Side-chain edits in a minibinder against the ATP synthase epsilon chain

The target is the ATP synthase epsilon chain from Cardiobacteriaceae.

Target sequence: MSTPFQVYIVSPDRALFSGEVVQIVAPAEYGELGILSNHIPLIATLKPGQVRLTKSDGEEEVLYVSGGFIEVQSKQTIILADEAARAAELDEEKIKEAKARAEKLIKSPDGEINYERMKNYEKMQIELVQLTAQLAAIRRHRQ

Starting binder sequence: GERTKEELRREAREFLRELRRARREKKEEMRRRGGVDDEELTEYLSKILGEKKDFIMEARRRLQ

Structure prediction before any mutation:
Amino acid sequence: MSTPFQVYIVSPDRALFSGEVVQIVAPAEYGELGILSNHIPLIATLKPGQVRLTKSDGEEEVLYVSGGFIEVQSKQTIILADEAARAAELDEEKIKEAKARAEKLIKSPDGEINYERMKNYEKMQIELVQLTAQLAAIRRHRQ
Amino acid sequence: GERTKEELRREAREFLRELRRARREKKEEMRRRGGVDDEELTEYLSKILGEKKDFIMEARRRLQ
């Protein structure tokens, strides 16, 4: 029996979703977290990944989140995302290009190691994780 | 409107930073008491979130 509950997904830049669903799957730091109606209260930290919403008609909506929090209550769930986008809005070709560029920079260190290069390397590693998660969200959306 | 879109974005980012800090500090306190209790942590953070719900809903409305 699919009992609906309210979900809000917001980021500092905009609201990504507001509506009823029968299931939400989110990328919690310790693994994927699946939530149905009347789940016990829970707050978890999110890592980069996809959020999947199942509506009462079986239709699935897929979003990317860069991180944030999920608060689960019996009648509603809120995702507070650092950054988020609907998978349908993401440009796969641009993301593939950005990922390829980041991979080249990581694999081809030039010359002397310094603070600037270390900082850039760490930033690129974070970006690669995020870009990989965005591609996964796109691929899921197109299934 | 009362606040600009940029002010709302800044305040939302600040709230997320505050929530992360609050979580980290509370977990550290719990570790000093012998270990992290997920139920207590959830209750604590839910109170902080509840205090800001009106702000979150206003930011959502203004940023659509």

All structures and binding effects described here are computed predictions, not laboratory measurements.

Round 1. The modeled complex suggests that L45Y, in the binder's second helix, loosens binding relative to the starting design. Leucine rests against target I43, whereas the tyrosine variant cannot be placed on the target with confidence. The larger, more polar ring may not fit, and L45 stays.

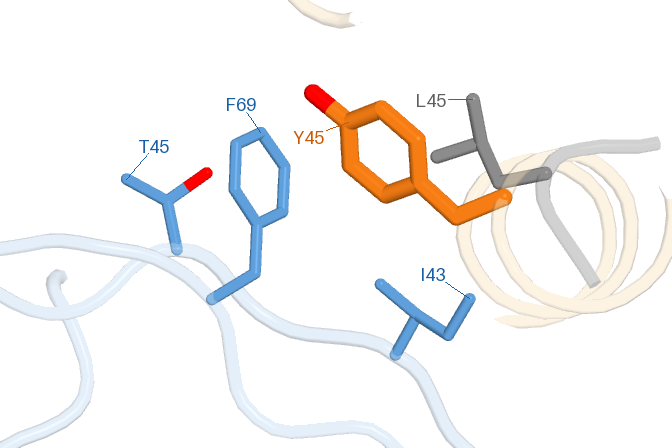
L45Y laid onto the earlier design's pose, with the old side chain in gray, the new one in orange, and target I43, T45 and F69 in blue. Here and below, any dashes link polar atoms that lie close in one sampled model; the text counts only contacts that most of the models share.

Round 2. L19Y, in the first helix, is a predicted step back from the starting design. L19 lies against the ring of target F69, and with tyrosine no reliable complex emerges. This contact seems to suit a compact aliphatic side chain, so leucine remains.

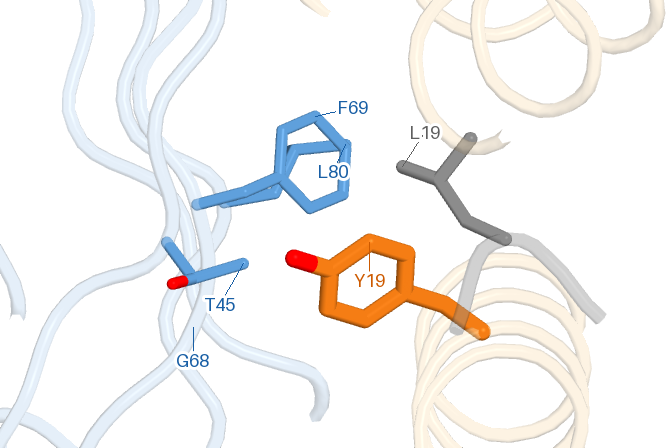
L19Y beside target T45, F69 and L80.

Round 3. For R60K, in the second helix, the prediction is affinity-neutral. Both side chains touch target V10 and A15, probably because their similar hydrocarbon stems serve equally well there. The edit is not kept.

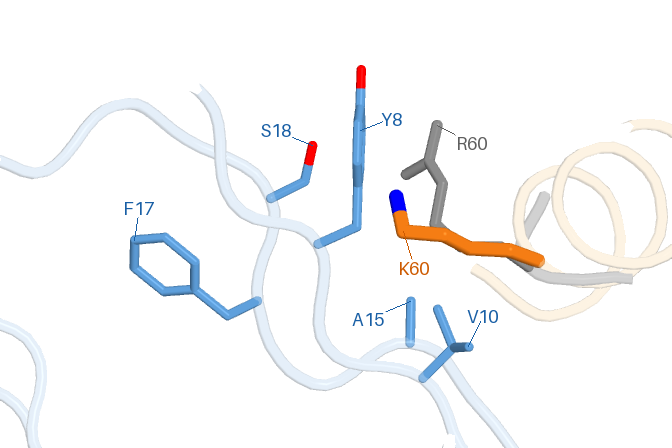
R60K with target Y8, V10 and A15.

Round 4. Modeling suggests that R23Y, T42A and L63R together leave binding about the same. In the first helix, Y23 loses arginine's salt bridge to target E29 and hydrogen bond to target T45, but lies against T45 and F69, while binder K27 pairs with E29. In the second helix, A42 keeps target L42 and loses P41. In the terminal loop, R63 trades target D13 and R14 for A15, near the like charge of target R86. Gains and losses may cancel, and none of the edits is adopted.

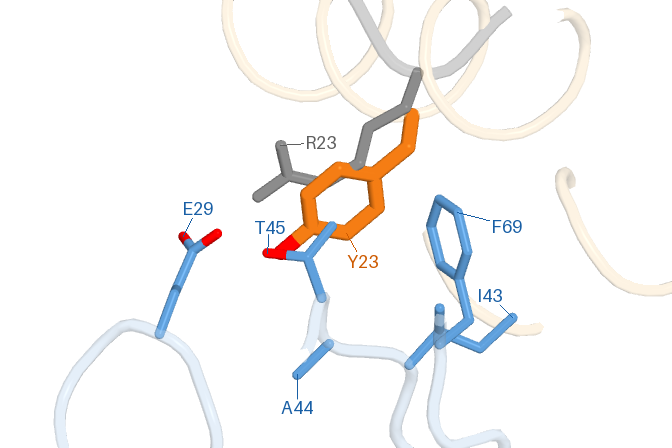
R23Y near target E29, T45 and F69.

Round 5. A12S, in the first helix, is a predicted improvement on the starting design. Alanine and serine both touch target P12, and the hydroxyl shows no new hydrogen bond to the target, so the contacts do not explain the gain. This variant becomes the best design so far.

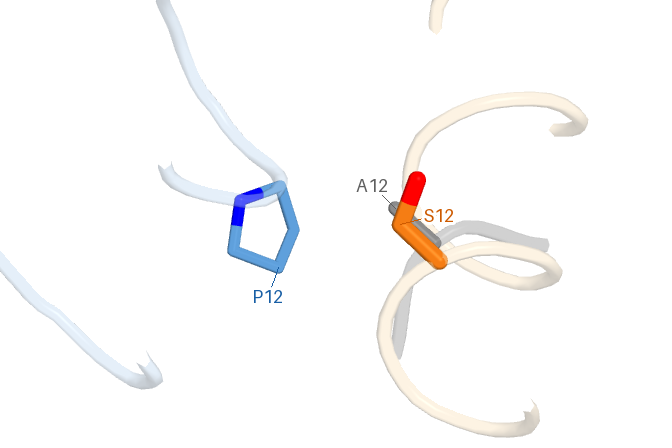
A12S next to target P12.

Round 6. The combination of R20V, T42I and L49V is computed to be strongly affinity-reducing. Beforehand, R20 leans on target F69 and forms a salt bridge with D82, while binder T42 and L49 meet target L42 and E71, respectively. The variant has no dependable placement. Losing the charge pair and shortening two side chains are plausible causes, though their effects cannot be separated. All three edits are dropped.

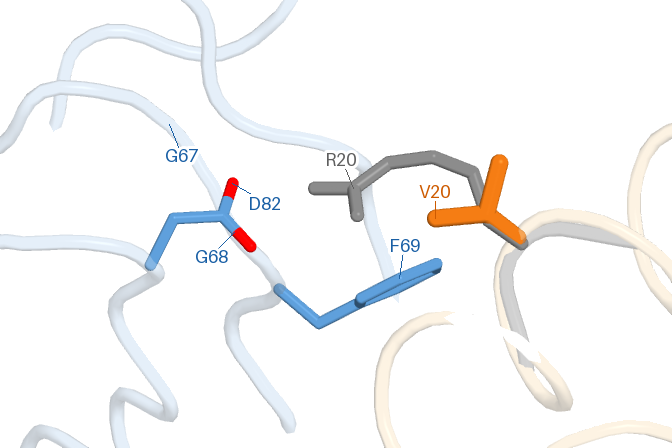
R20V laid onto the earlier design's pose, near target F69 and D82.

Round 7. The modeled complex suggests that S12M greatly tightens binding compared with the best design so far. Methionine touches target P12 as serine does, while binder R9 and L63 lose their contacts with target D13. A long, flexible, nonpolar side chain may cover the proline more fully, although no new partner accounts for so large a gain. M12 is carried forward.

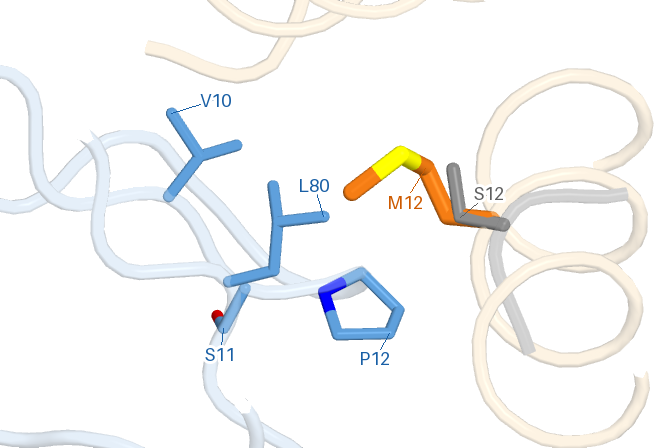
S12M among target V10, S11, P12 and L80.

Round 8. L16K, in the first helix, is a large predicted regression from the best design so far. Leucine spans target P12 and L80, and the lysine variant finds no convincing position on the target. Burying a charge against these nonpolar residues is probably costly, and L16 is retained.

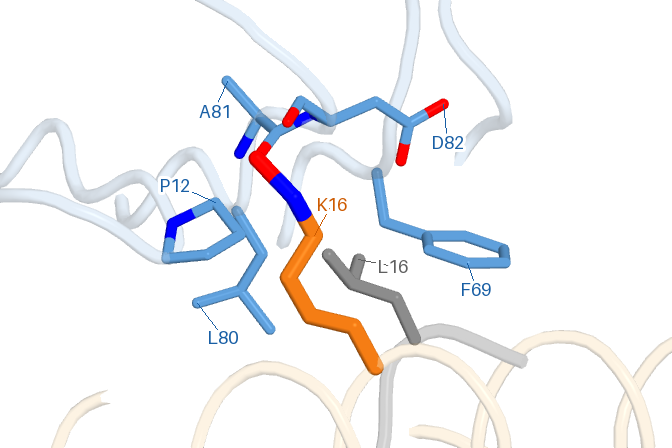
L16K facing target P12, F69 and L80.

Round 9. T42S is expected to be affinity-neutral. Threonine touches target P41 and L42, whereas serine, one methyl group smaller, hydrogen-bonds to the backbone of target I43. The polar contact may offset the lost packing. T42 stays.

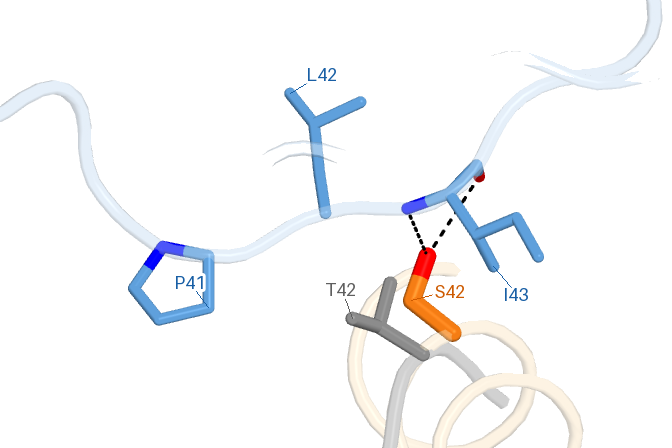
T42S alongside target P41, L42 and I43.

Round 10. Modeling indicates that M57L, in the second helix, loosens binding. Methionine reaches both target Y8 and I78, but leucine reaches only Y8. The shorter, branched side chain seems unable to span these two strand residues, and the edit is set aside.

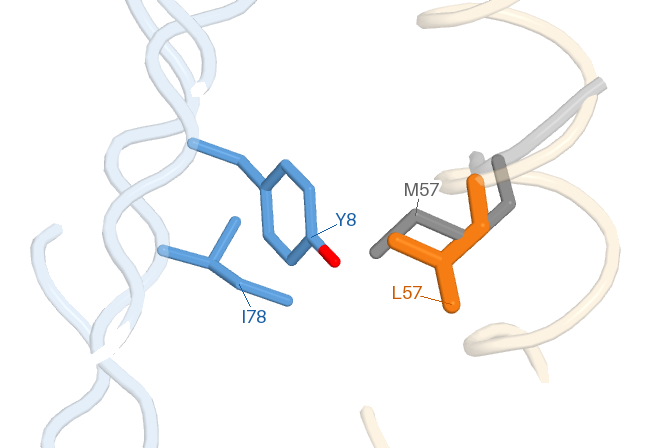
M57L with target Y8 and I78.

Round 11. L16R is predicted to fall far behind the best design so far. Leucine's contacts with target P12 and L80 again give way to an uncertain complex. Since lysine and arginine fare alike, this position probably needs a nonpolar side chain, despite the nearby acidic target D82. Leucine stays.

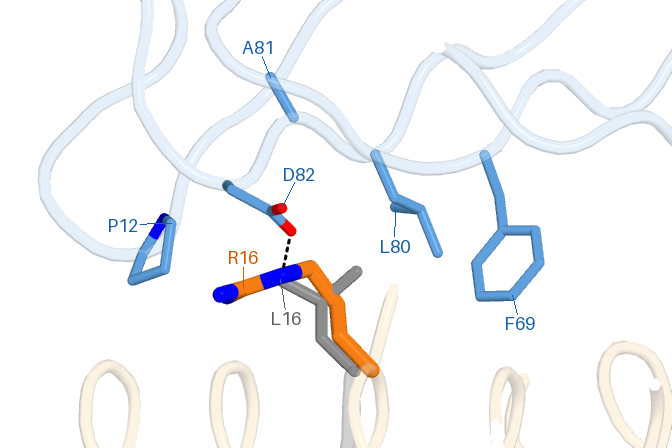
L16R near target P12, L80 and D82.

Round 12. Together, the second-helix edits D38E, K52F and M57E are computed to be strongly affinity-reducing. Positions 38 and 52 make no lasting target contact before or after. E57 loses methionine's hold on target Y8 and I78, and binder K53 also leaves I78. New contacts from binder R9 to target D13, and from binder L63 to target P12 and R14, apparently cannot compensate. A charge facing a hydrophobic patch is a likely cause, though M57E is not tested alone. The set is discarded.

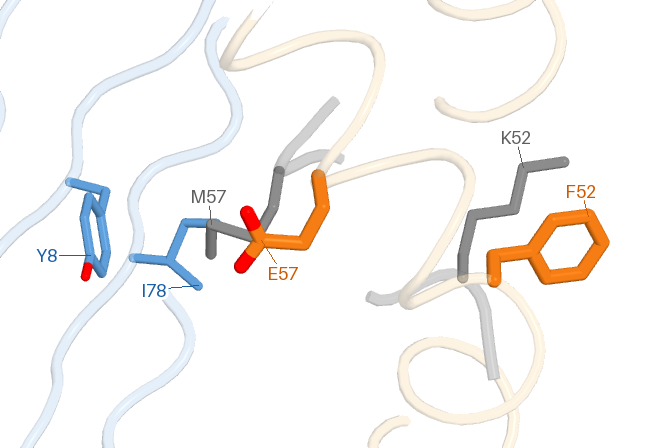
M57E and K52F with target Y8 and I78.

Round 13. The modeled complex suggests that R23H makes little difference to binding. Histidine gives up the salt bridge to target E29 but sits against T45 as well as F69. Ring packing may substitute for the charge pair here. The edit is not kept.

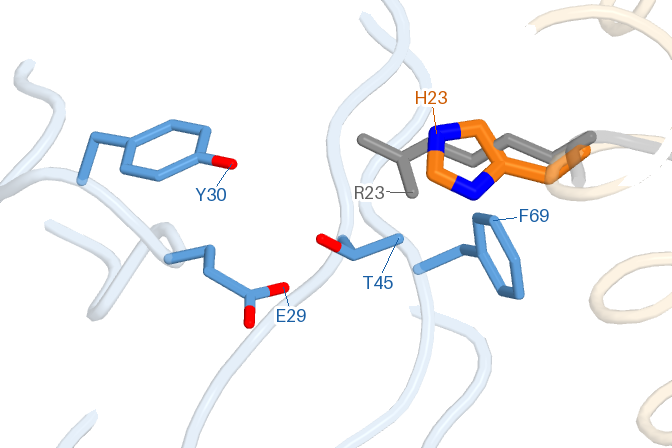
R23H among target E29, Y30, T45 and F69.

Round 14. R23F, T42Y and L45I together are a predicted regression from the best design so far. F23 loses the salt bridge to target E29 while touching I43, T45 and F69. Binder Y42 adds target I43 to its partners, binder I45 keeps that same contact, and binder F15 parts from target L80. Extra contacts around I43 may mean crowding rather than a closer fit, but no single edit can be blamed. None is retained.

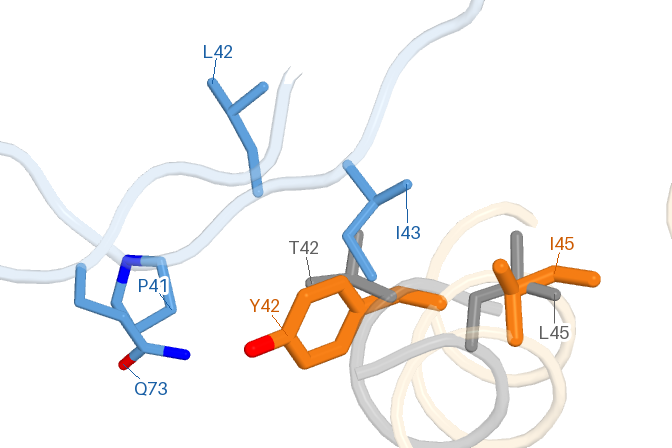
T42Y and L45I beside target P41, L42 and I43.

Round 15. For R23Q, T42V and L63D combined, the prediction is a sharp drop in affinity. Q23 hydrogen-bonds to target T45 but loses E29 and F69, and V42 keeps target L42 without P41. D63 only grazes target D13 and R14, whereas leucine rests on R14 and shares a backbone hydrogen bond with target A15. Binder L16 also leaves target P12. These scattered losses seem to outweigh new contacts by binder R9 and M12, and the edits are dropped.

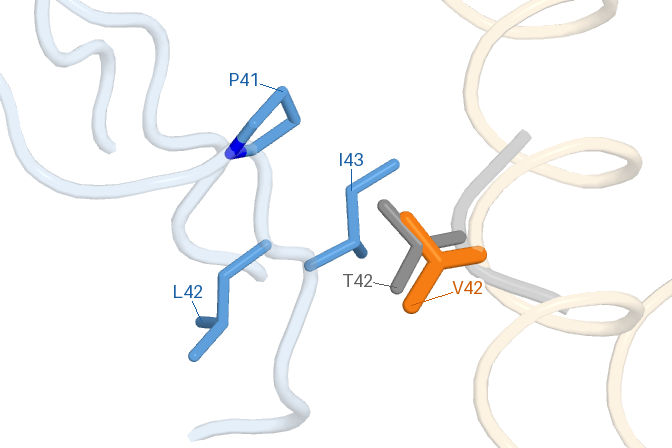
T42V facing target P41, L42 and I43.

Round 16. Modeling suggests that F15M, L49Y and Q64M together loosen binding greatly. In the first helix, M15 still meets target L80. Y49 keeps target E71 but exchanges L80 for I43, and the terminal M64 settles against target A15 and S18, where glutamine only brushes the surface. Binder M12 gains target V10 and S11, while binder T42 loses target P41. The bulky tyrosine may disturb the fit, but the contacts give no clear explanation. The best design so far stands.

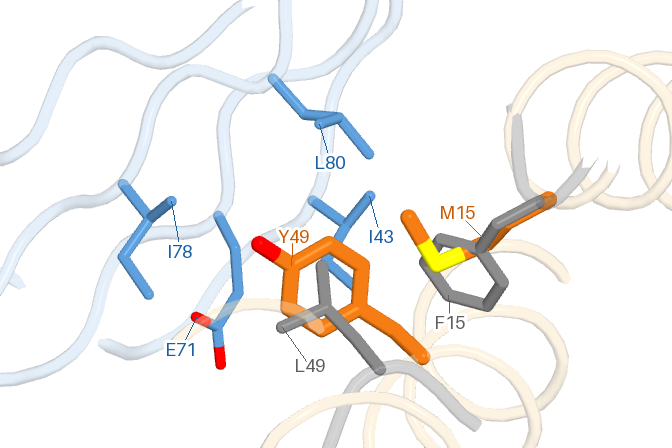
L49Y and F15M with target I43, E71, I78 and L80.

Round 17. R23Y, M57F and R60V together are a predicted improvement on the best design so far. Y23 replaces the salt bridge to target E29 with a hydrogen bond, keeps F69 and adds T45. F57 spans target Y8 and I78 as methionine does, V60 keeps arginine's contacts with target Y8 and V10, and binder M12 gains target V10. Less flexible, nonpolar side chains may suit this strand surface, although no edit can be credited alone. All three are carried forward.

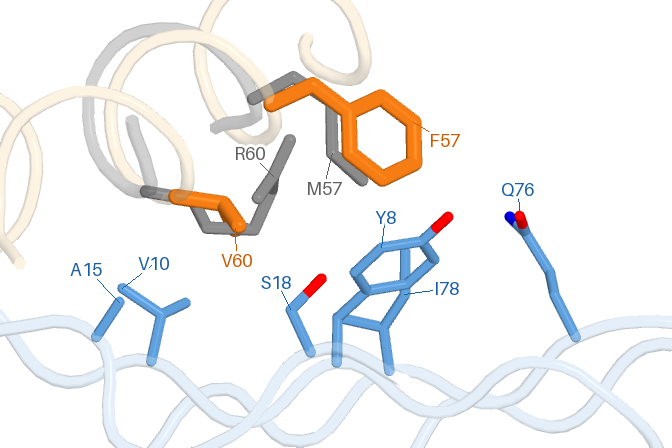
R60V and M57F against target Y8, V10 and I78.

Round 18. R10E, in the first helix, is computed to be affinity-neutral. Neither side chain makes a persistent contact with the target, which probably explains why reversing the charge matters so little. R10 stays.

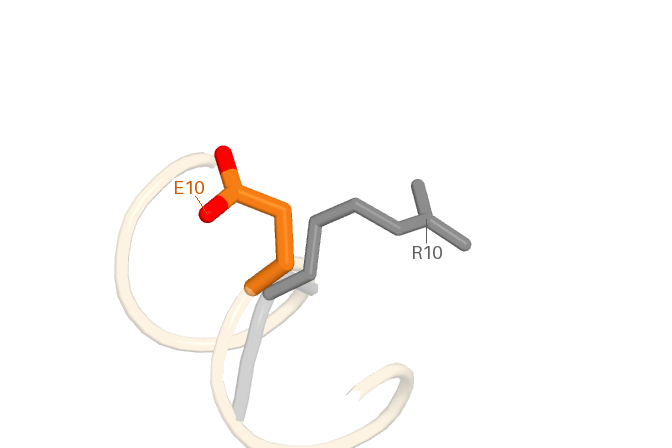
R10E, with no target residue close enough to be drawn.

The best design overall comes from round 17. It differs from the start by A12M, R23Y, M57F and R60V, has a confidently modeled interface, and is predicted to bind far better.

Final binder sequence: GERTKEELRREMREFLRELRRAYREKKEEMRRRGGVDDEELTEYLSKILGEKKDFIFEAVRRLQ

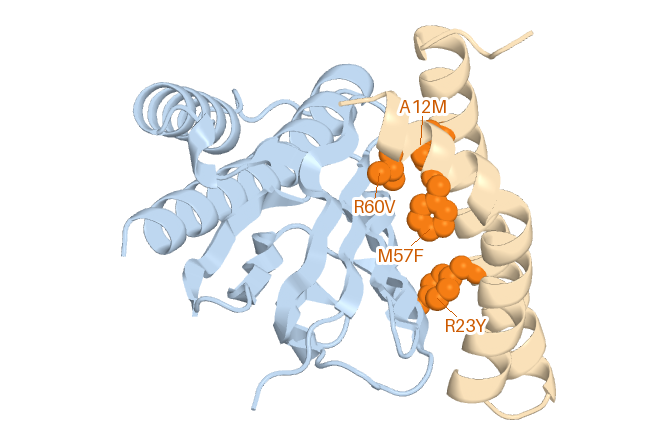
The whole final complex, with the target in pale blue, the binder in pale orange, and the side chains that differ from the start as orange spheres.

The predictions favor a binder whose two helices lay nonpolar side chains over the target's strands and its P12 loop. On the first helix, methionine at position 12, against target V10 and P12, gives the largest predicted gain of any single edit. Binder F15, L16 and L19 extend this cover across target P12, L80 and F69. On the second helix, the favored choices are leucine at 45 against target I43, methionine or phenylalanine at 57 to span target Y8 and I78, and a side chain at 60 that offers hydrocarbon to target V10.

Polar contacts border this core in the favored model: binder R13, R20 and K53 form salt bridges with target D13, D82 and E71, respectively, and binder L63 shares a backbone hydrogen bond with target A15. Position 23 accepts arginine, histidine or tyrosine against target F69, and position 42 does about equally well with threonine or serine.

The predictions disfavor a positive charge at binder position 16, tyrosine at 19 or 45, and leucine at 57. Acidic residues at 57 or 63, and replacements of R20 or L49, also merit caution, although that evidence comes only from combined edits.